# Side-chain replacements in a nanobody against a Mesorhizobium DUF982 protein

The target was a DUF982 domain-containing protein from an unclassified Mesorhizobium, possibly just one domain of the full protein.

Target sequence: MRAAPADRPSEVGHVQEAAEQLVKWPKRGPGWHKAMILCLSALEGDPIDPQVIRQAFEAAAKEAGMLLTSDPRNASRD

Starting nanobody (VHH) sequence: QVQLQESGGGLVQPGGSLRLSCAASGFLVGDNQMSWVRQAPGEGREWVSSIEPESGRAYYADSVKGRFTIARDNVKNTLYLLMDSLKSDDTAVYYCARVEIPSWDSFKIYWGQGTQVTVSS

The site was mostly helical. On the target, nonpolar A19, V23, W32, M36, I37 and L40 lay among polar Q16, E20, H33 and E44, with R28, G29 and D46 in loops. Numbering runs sequentially along each chain and follows no antibody scheme.

All structures and effects on binding were computed, not measured, and may be mistaken. Each step was made from, and compared with, the best design so far, called the reference.

## Step 1: Q33H + R57W

The binder's Q33, in CDR1, lay against target W32 and H33, while R57 in CDR2 had no consistent partner. The pair gave a predicted loss and was dropped. The variant could not be placed reliably on the target. A rigid imidazole may have fitted less easily than flexible glutamine, but the tryptophan could equally have been responsible.

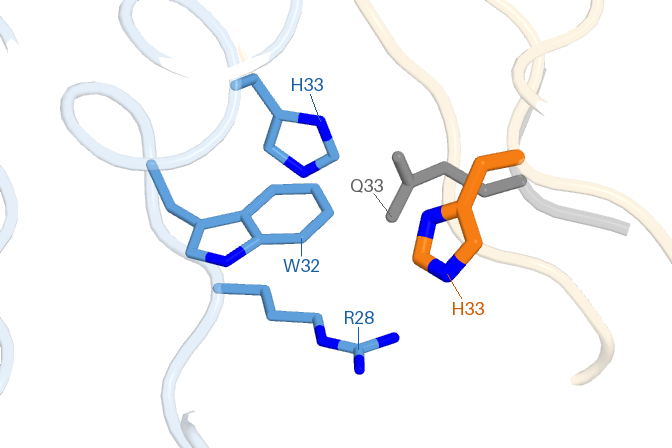
Q33H beside target R28, W32 and H33, with the old side chain gray, the new one orange and target residues blue. The close-ups each come from a single predicted structure, whose polar contacts are dashed; a bond that most other predictions lack is treated as absent in the text.

## Step 2: R57Y + Y59L

In CDR2, R57 was free of the target, whereas Y59 covered target G29, P30 and H33. Predicted binding was about the same, so the reference stayed. Y57 found no partner, and L59 kept target G29 and P30 but lost H33. Leucine probably supplied enough nonpolar surface to stand in for the ring.

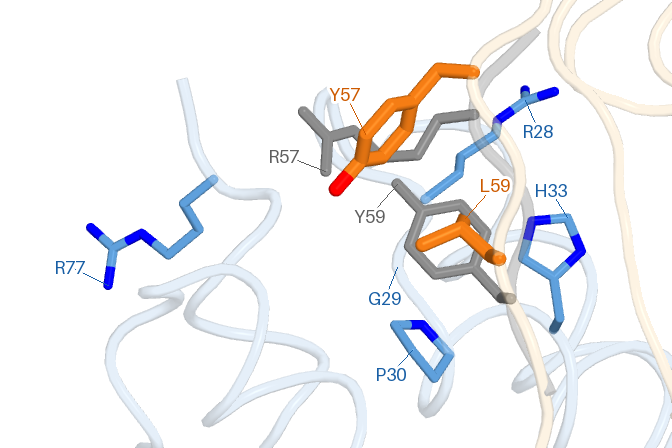
R57Y + Y59L with target R28, G29, P30, H33 and R77.

## Step 3: S35R + P102S

Neither S35 in CDR1 nor P102 in CDR3 made lasting contact with the target. Replacing both was predicted to weaken binding, and the variant was set aside. Its position on the target was uncertain. One possibility is that arginine needed far more room than the small serine had occupied.

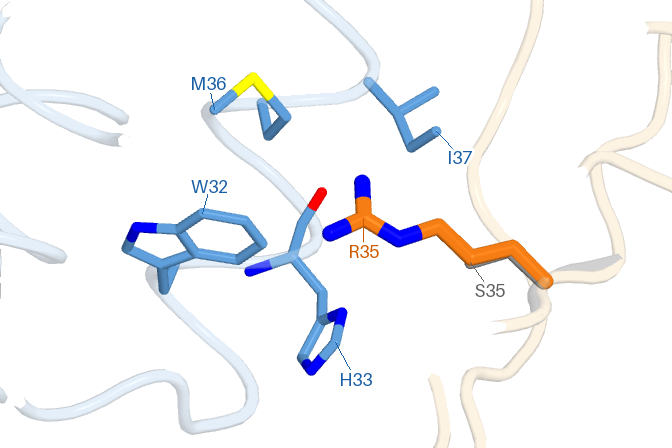
S35R with target W32, H33, M36 and I37.

## Step 4: S50Q + F107D

S50 in CDR2 hydrogen-bonded to target H33, and F107 in CDR3 rested on target A19, E20, V23, L40 and L43. Predicted binding was weaker, and neither replacement was kept. No dependable arrangement emerged. Aspartate would have brought negative charge to a largely nonpolar patch beside target E20, and glutamine may have been too long to reproduce serine's bond.

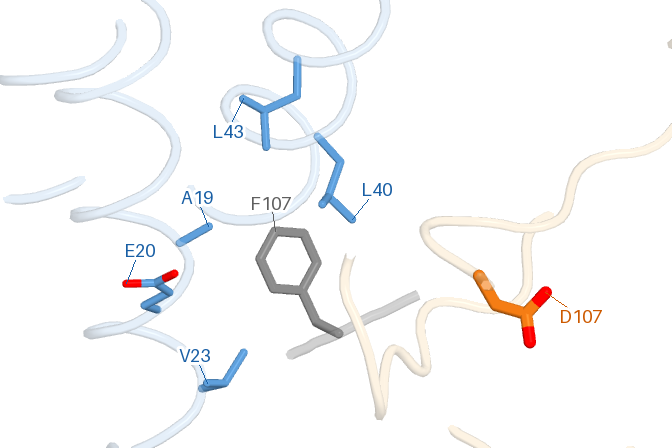
F107D with target A19, E20, V23, L40 and L43.

## Step 5: S50G + F107Y

Here the serine bonded to target H33 became glycine, and the phenylalanine on the patch around target L40 acquired a hydroxyl. The result was a predicted loss, leaving the reference unchanged. The complex was too uncertain for its contacts to be read. Glycine could not make serine's side-chain hydrogen bond, a plausible cost, although this step alone could not separate the replacements.

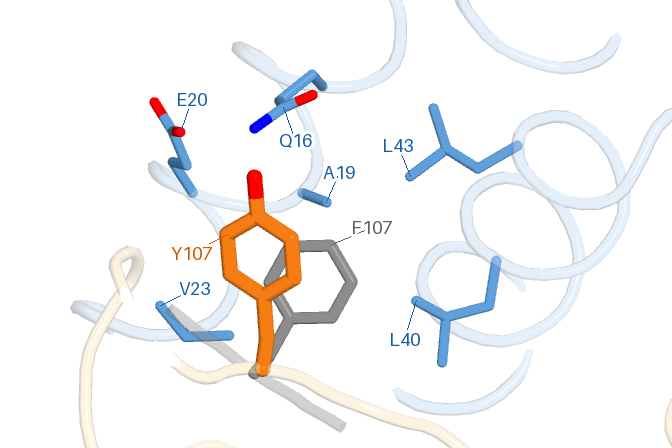
F107Y with target Q16, A19, E20, V23, L40 and L43.

## Step 6: S50G + F107N

Glycine again replaced the serine facing target H33, and asparagine replaced the ring lying on target V23 and L40. Binding was predicted to weaken, and the pair was discarded. With no trustworthy placement to inspect, the likely reasons were the missing serine hydroxyl, a small polar amide on a nonpolar surface, or both.

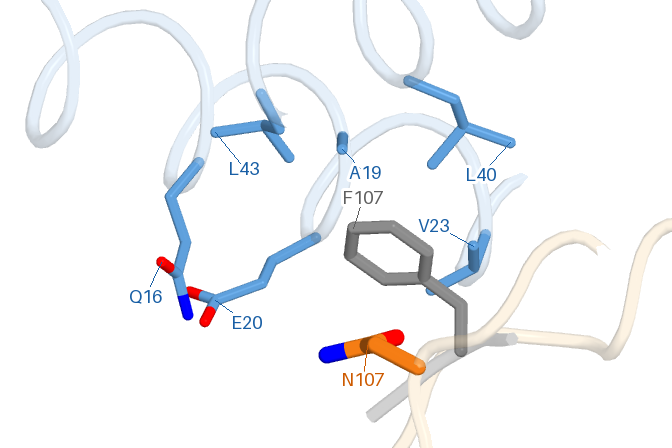
F107N with target Q16, A19, E20, V23, L40 and L43.

## Step 7: E52L + Y59H

In CDR2, E52 only grazed target R28 and H33, while Y59 lay across target G29, P30 and H33. A predicted loss followed, so the starting design remained the reference. The variant had no well-defined binding position. Removing a carboxylate near target R28 may have been unfavorable, but a cost from the smaller ring at 59 could not be excluded.

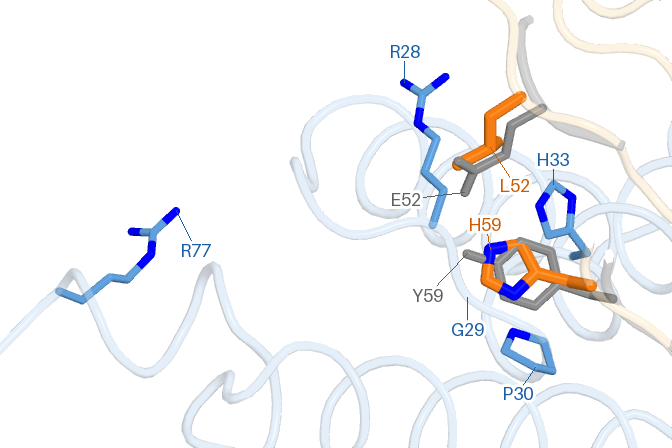
E52L + Y59H with target R28, G29, P30, H33 and R77.

## Step 8: D105P + F107Y

In CDR3, D105 had no regular partner, and F107 spanned target A19, E20, V23, L40 and L43. Predicted binding was stronger, and this variant became the reference.

P105 stayed off the target, and Y107 retained only target L40 and L43. Elsewhere, binder I101 met target M36, and binder W104 reached target Q16 and A19. Proline restricts the backbone and may have reshaped the loop. F107Y had also appeared in step 5, so that predicted loss probably reflected S50G or the absence of the proline.

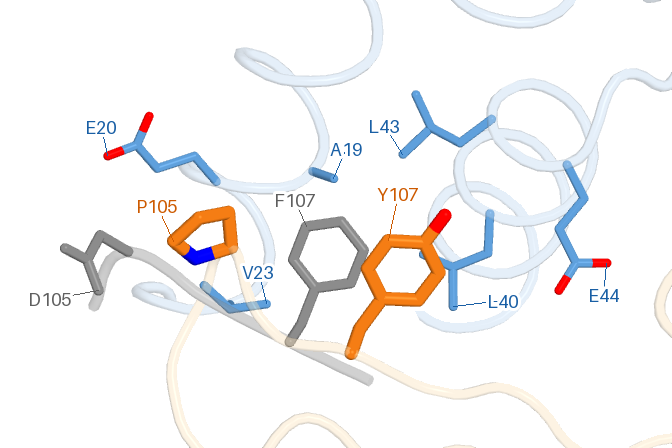
D105P + F107Y with target A19, E20, V23, L40, L43 and E44.

## Step 9: Q33I + Y59H

In the reference, binder Q33 touched target H33, and binder Y59 touched target G29, P30 and H33. The pair brought a predicted gain and was carried forward.

I33 contacted both W32 and H33 of the target. H59 kept the tyrosine's partners and added a hydrogen bond to the backbone of target R28. Either nonpolar packing against tryptophan or the new bond could have helped. Histidine's acceptance here also cast suspicion on E52L in step 7.

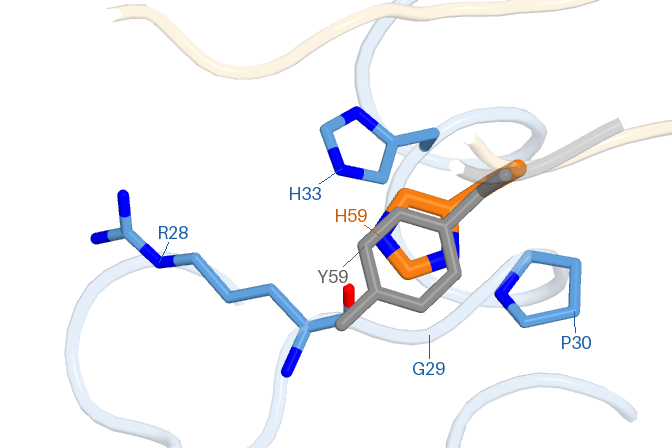
Y59H with target R28, G29, P30 and H33.

## Step 10: E52L

By now binder E52 formed a hydrogen bond with target H33. Leucine alone caused a large predicted loss, and glutamate was retained. The variant could not be positioned with any certainty. Because this replacement was isolated, the effect belonged to position 52. Leucine's side chain cannot accept a hydrogen bond or complement nearby target R28, which likely explained the result.

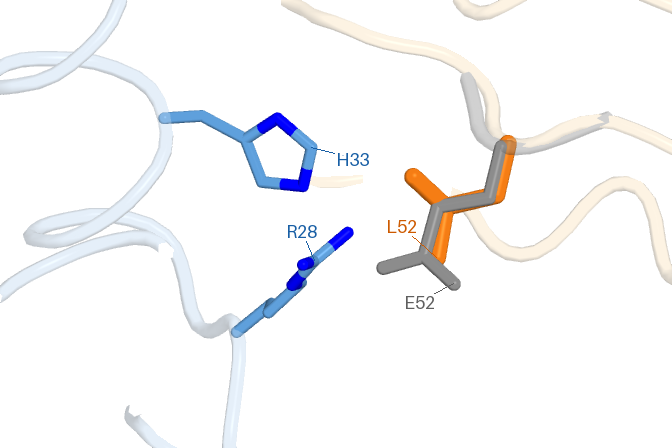
E52L with target R28 and H33.

## Step 11: Y107P

Binder Y107 leaned on target L40 and L43. Proline was predicted to strengthen binding and entered the reference.

P107 sat against target A19, V23, M36 and L40, and binder S106 gained a hydrogen bond to target E20. In exchange, binder R45 lost a salt bridge to target D46, while I101 and W104 left target M36 and Q16, respectively. The compact nonpolar ring probably settled more closely between the helices and oriented the adjacent serine.

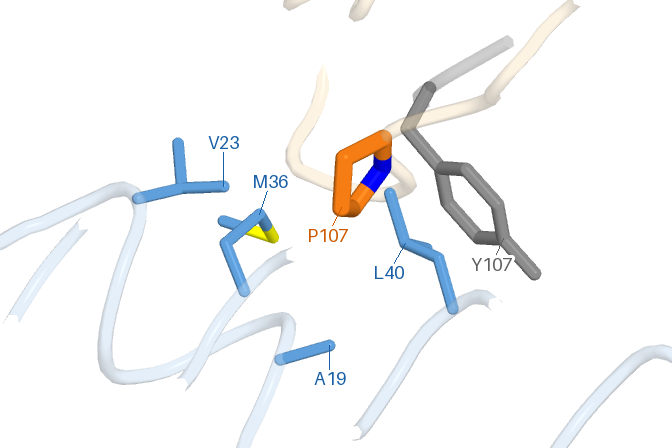
Y107P with target A19, V23, M36 and L40.

## Step 12: G30R

G30 in CDR1 had no persistent contact with the target. Arginine left predicted binding essentially unchanged and was not adopted. It found no partner either, suggesting that this position lay outside the interface and had room for a long charged side chain.

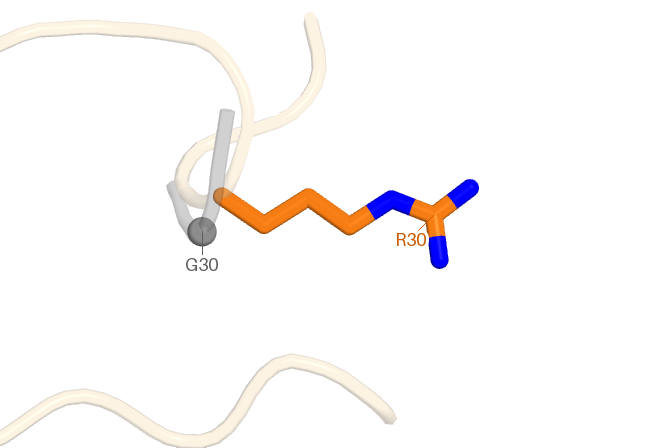
G30R, with no target residue close enough to be drawn.

## Step 13: I33F + H59W

Binder I33 touched target W32 and H33. Binder H59 bonded to the backbone of target R28 and lay over G29, P30 and H33. With the larger aromatics, predicted binding was weaker, and the reference stood.

F33 kept its predecessor's contacts and added target R28, while W59 kept the packing but lost the hydrogen bond. That missing bond, or crowding by the bulky rings, may have outweighed the extra contact.

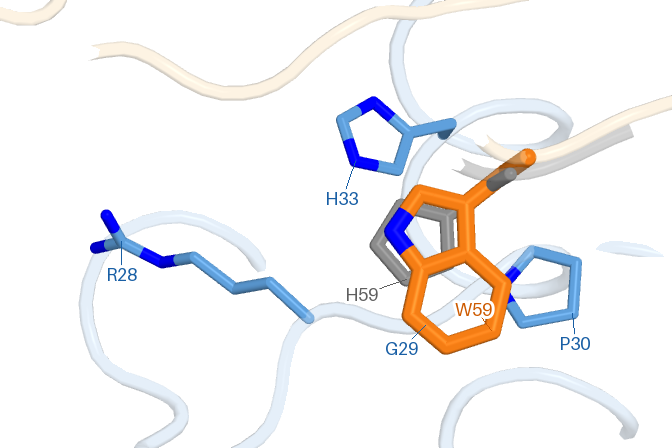
H59W with target R28, G29, P30 and H33.

## Step 14: H59Y + P102A

Binder H59, bonded to the backbone of target R28, returned to tyrosine, and P102, which had no stable partner, became alanine. This produced a predicted gain and a new reference.

Y59 kept histidine's bond and packing and also pressed against target R28. Binder E52 formed a salt bridge with that arginine, and binder I33 traded target H33 for it. A102 remained off the target. Closer engagement of R28 probably helped, but whether it arose from the tyrosine or from a freer CDR3 was unresolved.

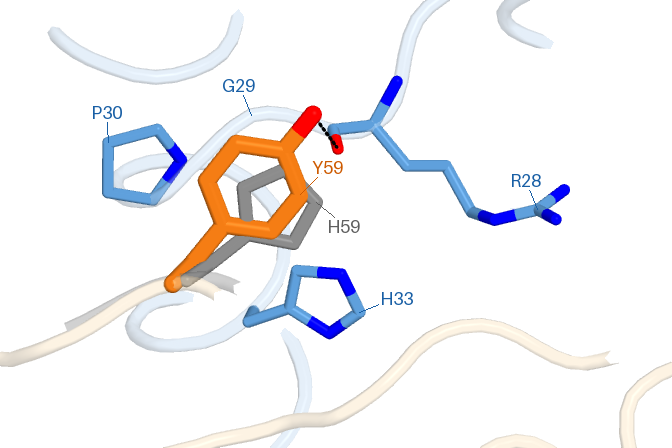
H59Y with target R28, G29, P30 and H33.

## Step 15: P105R + S106Y

In CDR3, P105 just brushed target E20, and S106 hydrogen-bonded to target Q16 and E20. There was no clear predicted change, so the reference was kept.

R105 had no regular partner, and Y106 only skimmed target Q16 and E20. Binder P107 lost a contact with target E20, while binder I33 regained target H33. The contacts did not readily explain the even result, though exposed hydrogen bonds often contribute little because water competes for them.

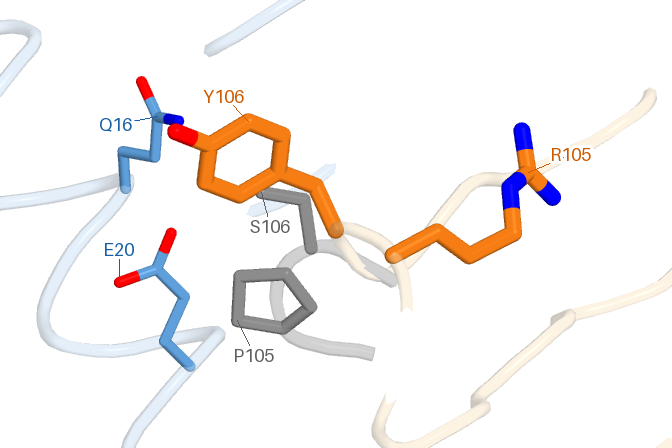
P105R + S106Y with target Q16 and E20.

## Step 16: S35G + Y59D

Binder S35 made marginal contact with target I37, while binder Y59 covered target R28, G29, P30 and H33 and bonded to the R28 backbone. These replacements were predicted to weaken binding and were rejected.

G35 had no partner, and D59 held only target G29 and P30, although binder W111 gained target S41. Aspartate was probably too short and polar to replace the tyrosine, and glycine may also have loosened its strand.

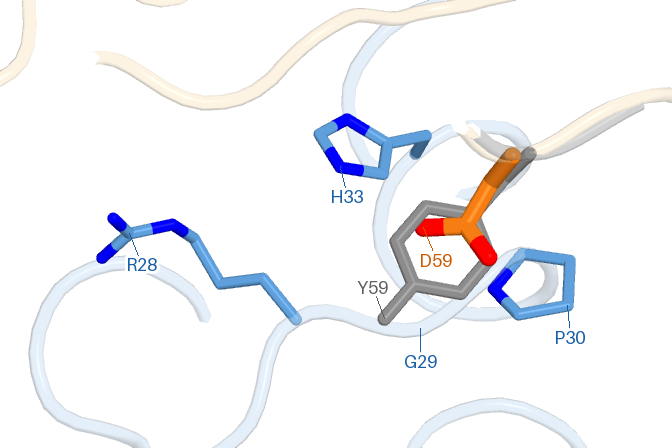
Y59D with target R28, G29, P30 and H33.

## Step 17: W104P

W104 in CDR3 no longer touched the target consistently. With proline, predicted binding stayed about level, and the replacement was not carried forward. P104 also lacked a partner, and binder I33 picked up target H33. The tryptophan's contacts from step 8 had apparently become dispensable as the loop changed.

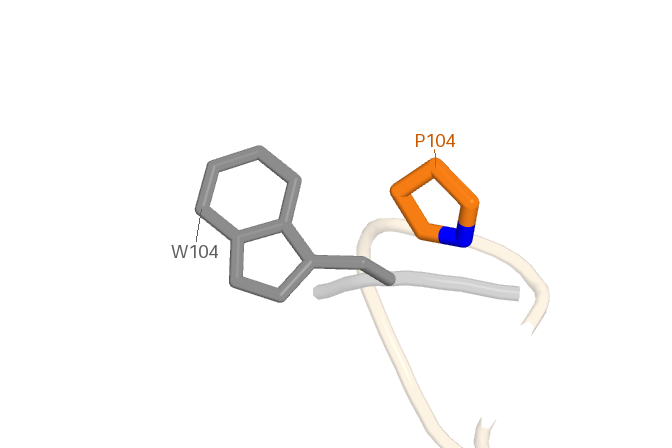
W104P, with no target residue near enough to be shown.

## The resulting design: Q33I + P102A + D105P + F107P

The best design was the reference from step 14. Its predicted binding was far stronger than that of the starting nanobody, and its interface was modelled with confidence.

Final sequence: QVQLQESGGGLVQPGGSLRLSCAASGFLVGDNIMSWVRQAPGEGREWVSSIEPESGRAYYADSVKGRFTIARDNVKNTLYLLMDSLKSDDTAVYYCARVEIASWPSPKIYWGQGTQVTVSS

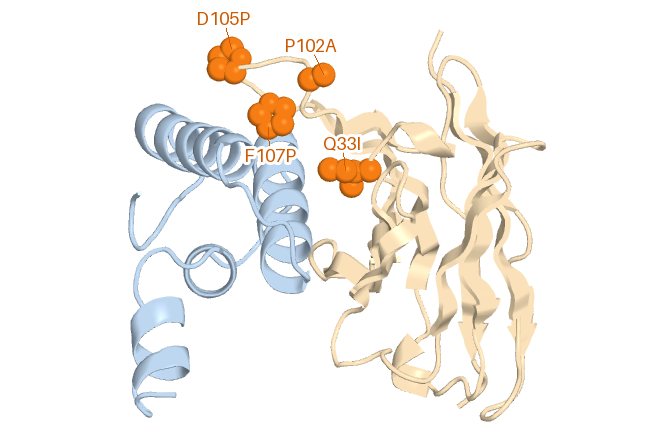
The whole final complex, with the target pale blue, the binder pale orange and the side chains that differ from the start as orange spheres.

## What this target wants from a binder

Around target R28 and H33, the predictions favored polar partners in CDR2. Glutamate at binder position 52, pairing with R28 and bonding to H33, had the clearest support. Serine at 50 also bonded to target H33, and every variant lacking it gave a predicted loss, though each also altered 107. At 59, tyrosine or histidine combined packing with a bond to the target backbone, and leucine was tolerated early on. Isoleucine at 33 suited target W32, but was never tested alone.

On the patch formed by target A19, V23, M36 and L40, the predictions favored compact, nonpolar proline over tyrosine at binder position 107. Binder I101 and I109 added nonpolar contacts nearby. In the binder's framework, V37 and W47 covered target I37, R45 paired with target D46, and W111 bonded to target E44. Neither these framework residues nor those isoleucines were varied. Binder positions 30 and 104 to 106 tolerated the replacements tried once P107 was in place.

Above all, the predictions argued against leucine at binder position 52. Less certainly, because the replacements came in pairs, they disfavored losing serine at 50, aspartate or asparagine at 107, aspartate or tryptophan at 59, histidine or phenylalanine at 33, and arginine or glycine at 35.